# Designing a minibinder against a DUF1311 protein

The target is a DUF1311 domain-containing protein from Pseudomonadota, and the sequence used may be only one domain of it. The binding site is a helical surface that mixes charged side chains with nonpolar patches. All structures and binding outcomes here come from computation, and none has been measured.

Target sequence: MRVDGMRAGLLCAALVTGWPATAAESAGDYGGSLSRVYLAHQRLLAVRDACDRAFPAQAKANEKAYAAWRARHKALLAELDARVAMMIRGSSKDEKDYMRNIGKYEGTILEYRNGERDDLLAQPRDGMEQGCADYRSYLTGSGSDFTKEYADELRELRKRKLPQE

Starting binder, 83 residues: MRKYERAVRLEELLEQGEDDIDTDELLEKYEELWDEFKKNIDDIDDDVAEIGEVDTDDYVFVFLYDKEDGQVYVAIFKKSDDE

Backbone model:
């Protein structure tokens, strides 16, 4: 199995998926399930970056809301990172190949995040200000619980055991 | 001992910068390694080849050449007194 195929699947799912409306796509597929949850978090980071840049006076409120959300999801985010690493190691020939593949993956994720941020920044400012307020409300609401929103994906992922879990 | 931290494309590391990494000094040392490595670049059989390492007080940087895409990646290891 090649990492490029997994990355392509992750990118395609992220680029065509709406927030968070795409949960039904490939729910029985480990790579697709991981992509949907992992990139959902990356989009939260992209929205924060866009909002902080467009409305710097709101940056502290954005950081506070995200930090609280992140704290509630600390274990899940650590699990997602470990599952990405396991997937990439499983398709890597040796340690050098693994480290290169991690670097390629992180570069792809950064490009995704920056593209999402830039797309948001291109929107009309009035709509964006309300969207950034909605982002903070989302982070504090019950609808932002990834353990519920992505329950099907997490069930699929957890069919495979993590090392040391 | 050294502990793996992360890996990233070299250009991205240099663009973003890091508070505890002197990227100007790192780039200077990397370029020396690259100049030597590139002399035999056409002889590389592996998909990924090590360009070299830069060992600093807090970190070890392992530079990797990807033959498929022609990019350079850097794996970053943190050094620890207790670990």
């Amino acid at each position: 199995m090649r990492v490029d195929g997994m990355r392509a699947g992750l990118l395609c799912a992220a680029l065509v998926t709406g927030w968070p409306a795409t949960a039904a796509e490939s729910a029985g597929d480990y790579g697709g399930s991981l992509s949907r949850v992992y990139l959902a978090h990356q989009r939260l980071l992209a929205v924060r970056d866009a909002c902080d840049r467009a409305f710097p006076a709101q940056a502290k409120a954005n950081e506070k809301a995200y930090a609280a959300w992140r704290a509630r999801h600390k274990a899940l985010l650590a699990e997602l990172d470990a599952r990405v690493a396991m997937m990439i190691r499983g398709s890597s020939k040796d340690e050098k190949d693994y480290m290169r593949n991690i670097g390629k993956y992180e570069g792809t994720i950064l490009e995704y995040r920056n593209g999402e941020r830039d797309d948001l920044l291109a929107q009309p400012r009035d709509g964006m200000e309300q969207g950034c307020a909605d982002y903070r409300s989302y982070l504090t609401g019950s609808g932002s619980d990834f353990t519920k929103e992505y329950a099907d994906e997490l069930r699929e992922l957890r069919k495979r055991k993590l090392p040391q879990e | 001992m050294r502990k793996y931290e992360r890996a990233v494309r070299l250009e991205e590391l240099l663009e973003q910068g890091e508070d505890d990494i002197d990227t100007d000094e790192l780039l200077e040392k990397y370029e020396e390694l690259w100049d030597e490595f590139k002399k035999n670049i056409d002889d590389i059989d592996d998909d990924v080849a090590e360009i070299g390492e830069v060992d600093t007080d807090d970190y070890v940087f392992v530079f990797l050449y990807d033959k498929e895409d022609g990019q350079v990646y850097v794996a970053i290891f943190k050094k620890s007194d207790d670990e």

The site runs from target Lys96 to Glu111, with Met99, Ile102 and Leu110 supplying nonpolar surface and Lys96, Arg100 and Lys104 positive charge. Each mutant is made from the working design, the best so far, and compared with it. Edits always refer to the binder.

## The basic patch and its surroundings

The first mutant combines p.Val48Tyr and p.Asp69Trp. Val48, on strand 2, rests against target Lys96 and Arg100, while loop residue Asp69 forms a salt bridge with Lys104. Predicted binding is far weaker, and the starting design stays. No reliable pose emerges; the added bulk or the lost charge pair could be responsible.

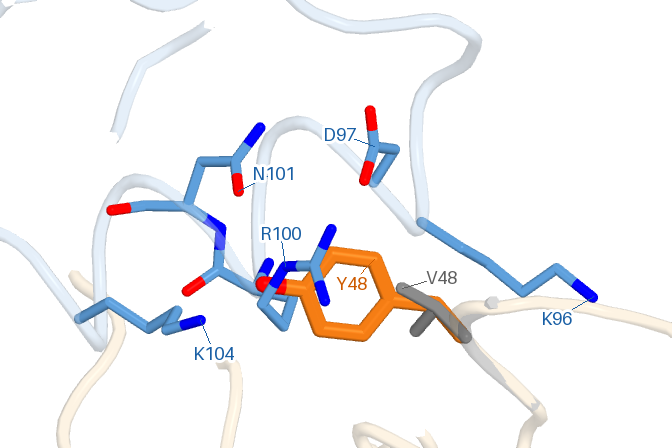
p.Val48Tyr, overlaid on the earlier pose near Lys96, Arg100 and Lys104, with the old side chain gray, the new one orange and target residues blue. In every panel, a dashed line is a polar contact in that particular model; only those that persist from model to model count as bonds in the text.

Next, p.Glu12Lys accompanies p.Asp69Gly. Glu12, in helix 1, touches target Leu110 and lies near the like-charged Glu111, and Asp69 pairs with Lys104. This mutant scores far below the working design and is dropped. Its placement is uncertain, so any benefit from reversing the charge cannot be separated from the removal of Asp69.

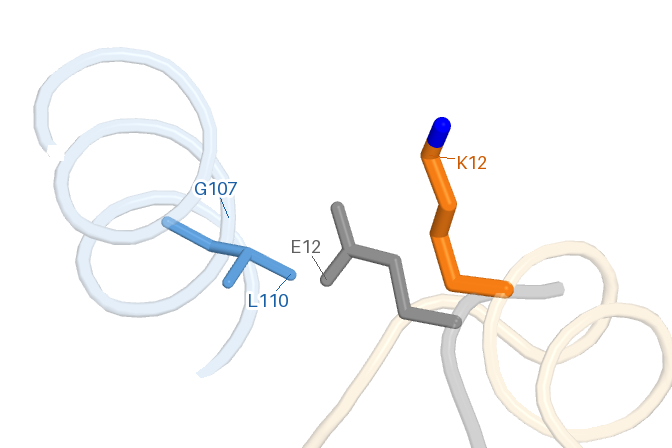
p.Glu12Lys beside target Gly107 and Leu110.

On its own, p.Val48Leu lengthens the side chain lying against target Lys96 and Arg100. The edit is computed to be strongly unfavorable and is set aside. With no dependable pose, the contacts cannot explain why so modest a change costs so much.

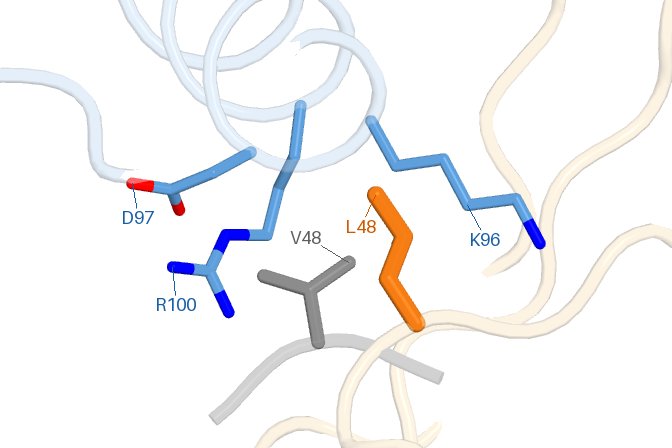
p.Val48Leu with target Lys96, Asp97 and Arg100.

The pair p.Asp47Leu and p.Leu64Glu alters a loop aspartate bridged to target Lys93 and a strand 3 leucine packed against Lys96 and Met99. Predicted binding is much weaker, and neither edit is kept. The complex is poorly defined, perhaps because a salt bridge is removed while a charge arrives beside nonpolar methionine.

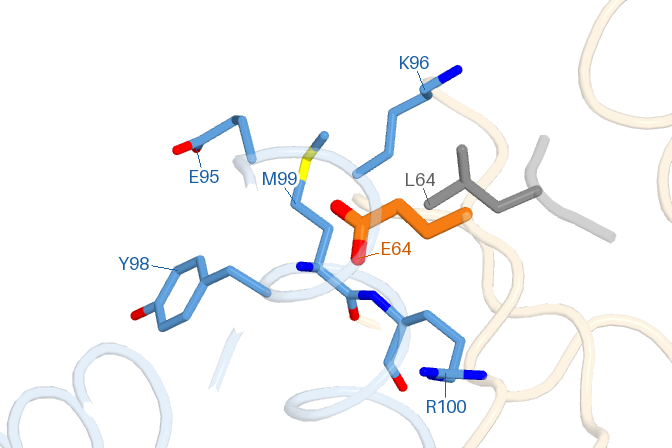
p.Leu64Glu, overlaid on the earlier pose near target Lys96 and Met99.

## The sheet over Met99 and Ile102

Now p.Tyr4Phe joins p.Val48Leu. Tyr4, on strand 1, contacts target Met99, and Val48 contacts Lys96 and Arg100. The mutant scores above the starting design and becomes the working design. Phe4 reaches target Tyr98 and Ile102 as well as Met99, while Leu48 retains the valine's packing and gains a backbone hydrogen bond to Lys96. Elsewhere, binder Ala7 leaves Met99, Asp47 loses its bridge to Lys93, and Asp66 stops packing against Arg100, though their salt bridge remains.

Since Leu48 alone fares badly, Phe4 makes the difference in this background, probably because a ring without a hydroxyl settles more easily on nonpolar surface. Phe4 is never tested with Val48.

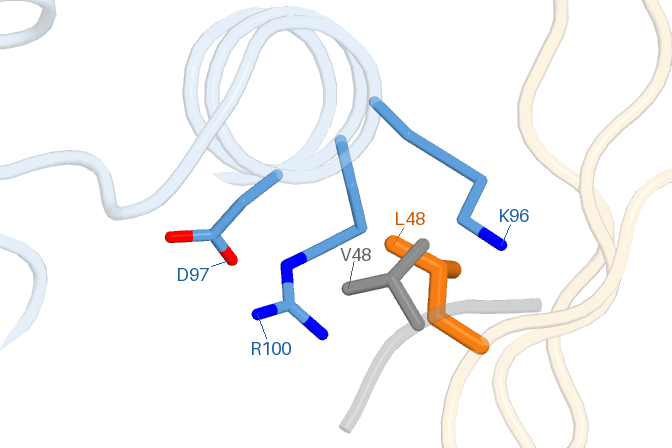
p.Val48Leu against target Lys96, Asp97 and Arg100.

With p.Phe4Tyr and p.Val8Ile, the hydroxyl returns to the ring touching target Tyr98, Met99 and Ile102, and a strand 1 valine that grazes Gly103 and Glu106 grows. The combination is computed to be highly unfavorable and is discarded. No trustworthy pose results, echoing the earlier pairing of Tyr4 with Leu48, although Ile8 may contribute.

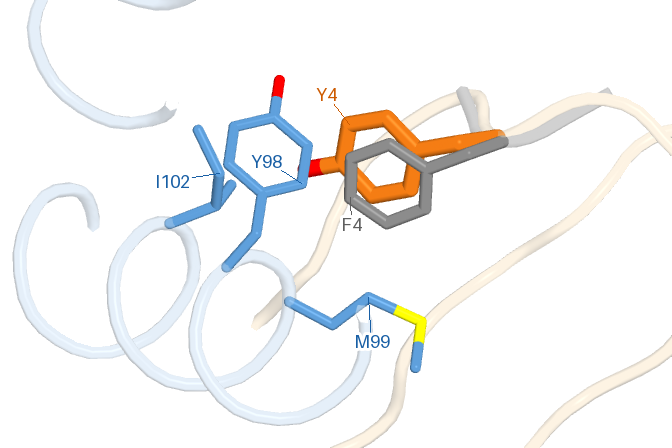
p.Phe4Tyr, overlaid on the earlier pose beside target Tyr98, Met99 and Ile102.

The edits p.Leu64Tyr and p.Ala75Phe put rings on strands 3 and 4. Both original residues contact target Met99, and Leu64 also meets Lys96. Predicted binding is far weaker, so the working design stands. The binder has no clear placement, plausibly because the rings crowd the space around the methionine.

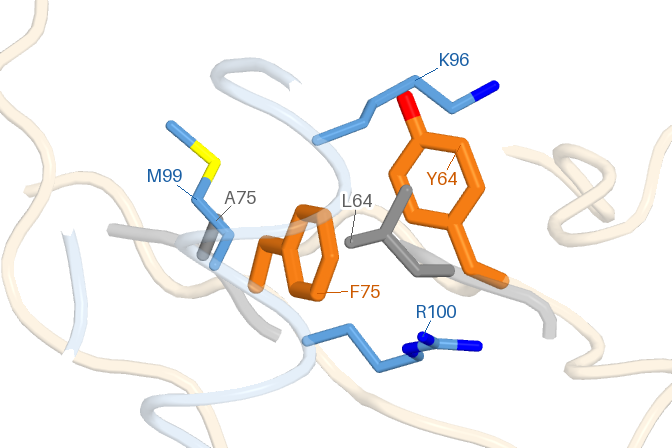
p.Leu64Tyr and p.Ala75Phe near target Lys96, Met99 and Arg100.

Another mutant couples p.Arg6Lys, at a strand 1 residue just brushing target Ile102, with p.Leu64Phe, at the contact with Lys96 and Met99. It scores far below the working design and is not retained. The pose is again unreliable. Leucine may simply fit position 64 best, but every replacement there comes with a second edit.

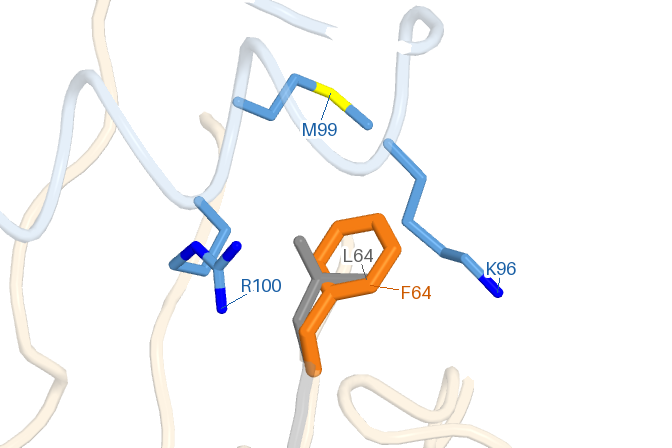
p.Leu64Phe, overlaid on the earlier pose near target Lys96, Met99 and Arg100.

## The edges of the site

The single edit p.Asp46Trp replaces a loop residue in glancing contact with target Lys96. It is computed to be very unfavorable and is left behind. No convincing complex forms; a small acid may suit this positive neighborhood, or the loop itself, better than a bulky indole.

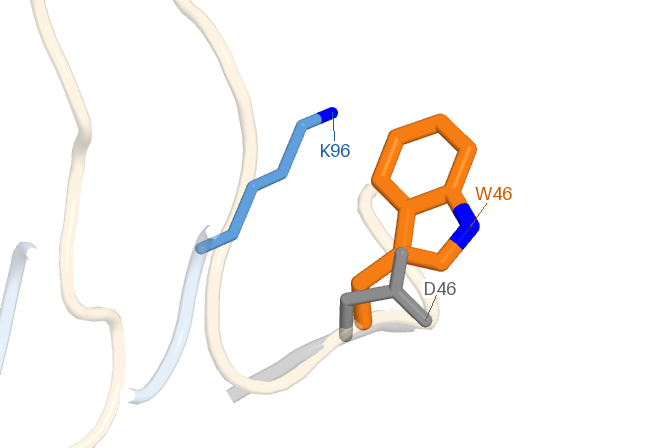
p.Asp46Trp beside target Lys96.

In p.Ala7Leu with p.Gln16Glu, the strand 1 alanine touches target Ile102 and the helix 1 glutamine skims Leu110. Predicted binding is much weaker, and both edits are dropped. There is no settled pose to inspect, but leucine might crowd the target helix, or the new acid might be repelled by target Glu111.

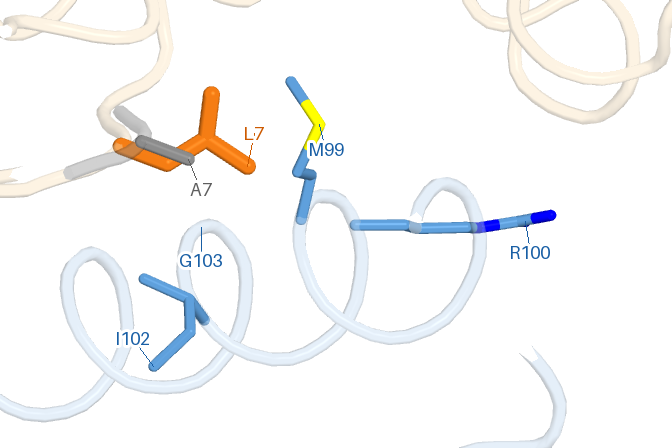
p.Ala7Leu near target Met99, Ile102 and Gly103.

Then p.Ala7Ile is paired with p.Leu48Arg, changing the alanine on target Ile102 and the leucine that meets Lys96 and Arg100. The mutant scores about level with the working design, which stays. Its pose is different: Ile7 lies against target Gly103, Glu106 and Leu110, while Arg48 contacts Lys104 and Gly107 and forms a salt bridge with Glu111. Arginine plausibly prefers this acidic partner to the basic patch, so the tie says little about tolerance in the original pose.

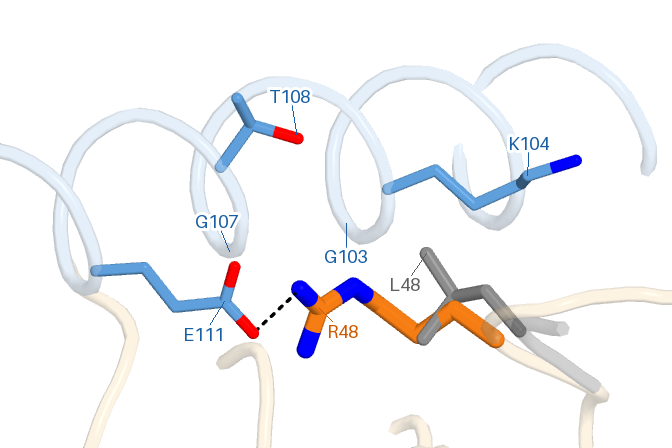
p.Leu48Arg near target Lys104, Gly107 and Glu111, with the old binder overlaid on the new pose.

## The binder's body and the rim of the interface

The edits p.Lys39Glu, in helix 2, and p.Ile51Leu, on strand 2, change residues with no persistent target contact. Predicted binding is stronger, and both are carried forward. Neither new residue holds a contact either, so the interface does not explain the gain. Overall charge or internal packing could matter, and neither edit is tested alone.

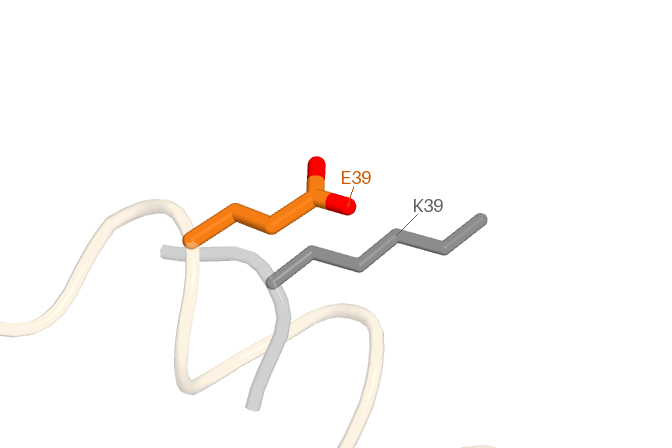
p.Lys39Glu, with no target residue close enough to draw.

Next come p.Asp66Glu and p.Phe77Tyr. Asp66, on strand 3, forms salt bridges with target Arg100 and Lys104, and Phe77, on strand 4, lies against Met99. The mutant scores far below the working design and is set aside. Its pose is uncertain; the longer acid could misalign the bridges, or the hydroxyl could sit poorly near methionine.

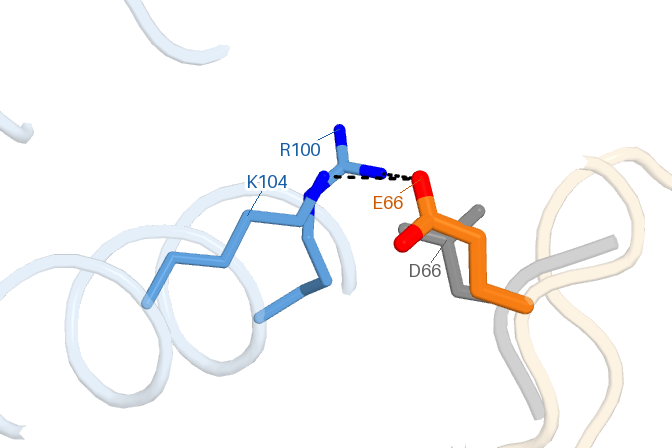
p.Asp66Glu with target Arg100 and Lys104.

The edit p.Glu12Asp shortens the acid that touches target Leu110 and approaches Glu111. It is computed to be favorable and enters the working design. Asp12 keeps the Leu110 contact without the close approach to Glu111, which likely eases repulsion. The gain comes even though binder Phe4 loses Ile102 and Asp66 loses its bridge to Lys104.

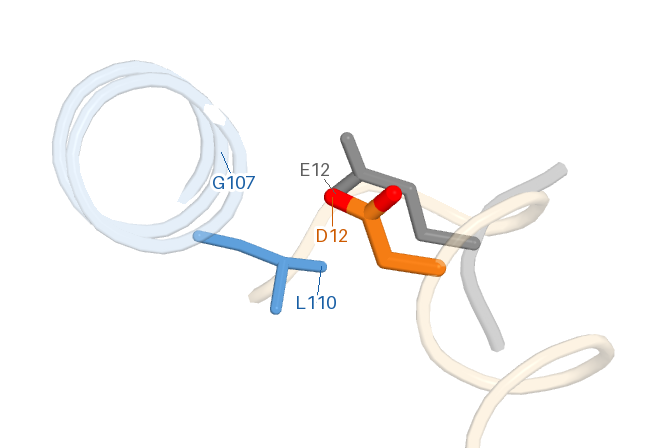
p.Glu12Asp beside target Gly107 and Leu110.

In helix 2, p.Thr23Leu changes a residue without a stable target contact. Predicted binding is essentially unchanged, and the edit is not adopted. Leucine also makes no lasting contact, which probably explains the indifference.

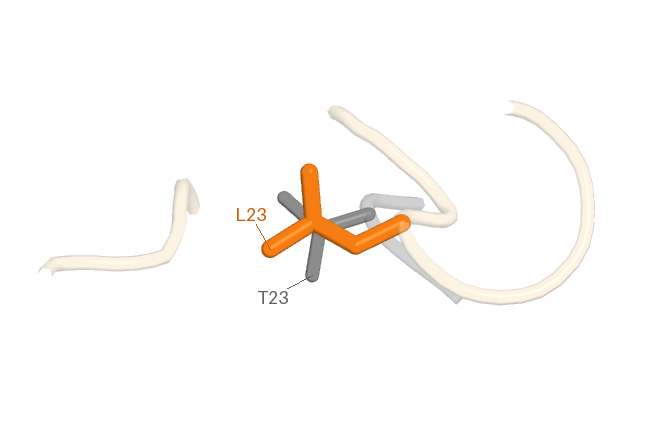
p.Thr23Leu, with no target residue within drawing range.

The same p.Thr23Leu is also combined with p.Val72Thr on strand 4; neither original residue steadily engages the target. This mutant scores about the same as the working design, which is retained. Neither replacement gains a steady contact, suggesting that both positions matter little to recognition.

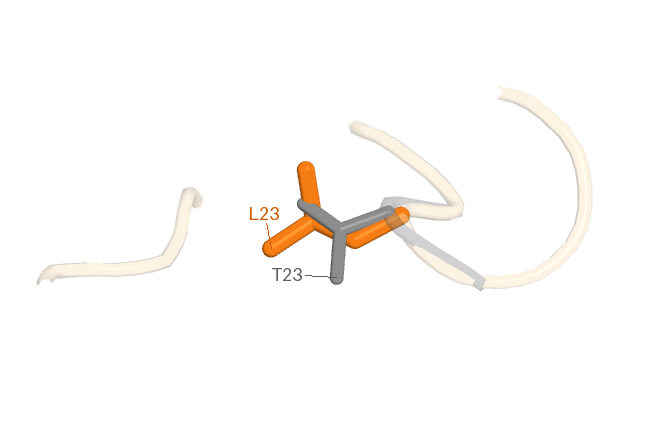
p.Thr23Leu, with the old binder overlaid on the new pose and no target residue close enough to draw.

## What the target wants

The best design carries p.Tyr4Phe, p.Glu12Asp, p.Lys39Glu, p.Val48Leu and p.Ile51Leu. It scores far above the start, and its interface is predicted with confidence.

Final binder: MRKFERAVRLEDLLEQGEDDIDTDELLEKYEELWDEFKENIDDIDDDLAELGEVDTDDYVFVFLYDKEDGQVYVAIFKKSDDE

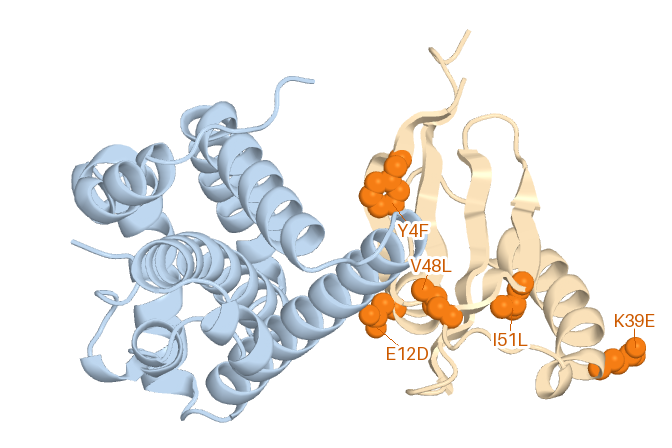
The final complex, with the target pale blue, the binder pale orange and side chains that differ from the start as orange spheres.

The predictions favor a nonpolar sheet face around target Met99, built from binder Phe4, Leu64, Ala75 and Phe77, with the small Ala7 against Ile102. Along the basic patch, binder Leu48 packs against Lys96 and Arg100, Asp66 pairs with Arg100, and Tyr73 covers Arg100, Gly103 and Lys104. Leu48 is favored only in company with Phe4.

At the acidic end, the modelled interface has binder Arg9 lying over Gly107 and bridging to Glu111, while Asp12 and Gln16 contact Leu110. A short acid at position 12 is preferred to a long one. Glu39 and Leu51 are favored as a pair, for reasons the contacts do not reveal.

The predictions argue against tryptophan at binder position 46 and tyrosine at position 4 alongside Leu48. More tentatively, since these edits come in pairs, they discourage extra bulk or polarity around target Met99 and removing or lengthening the acids that face its basic patch.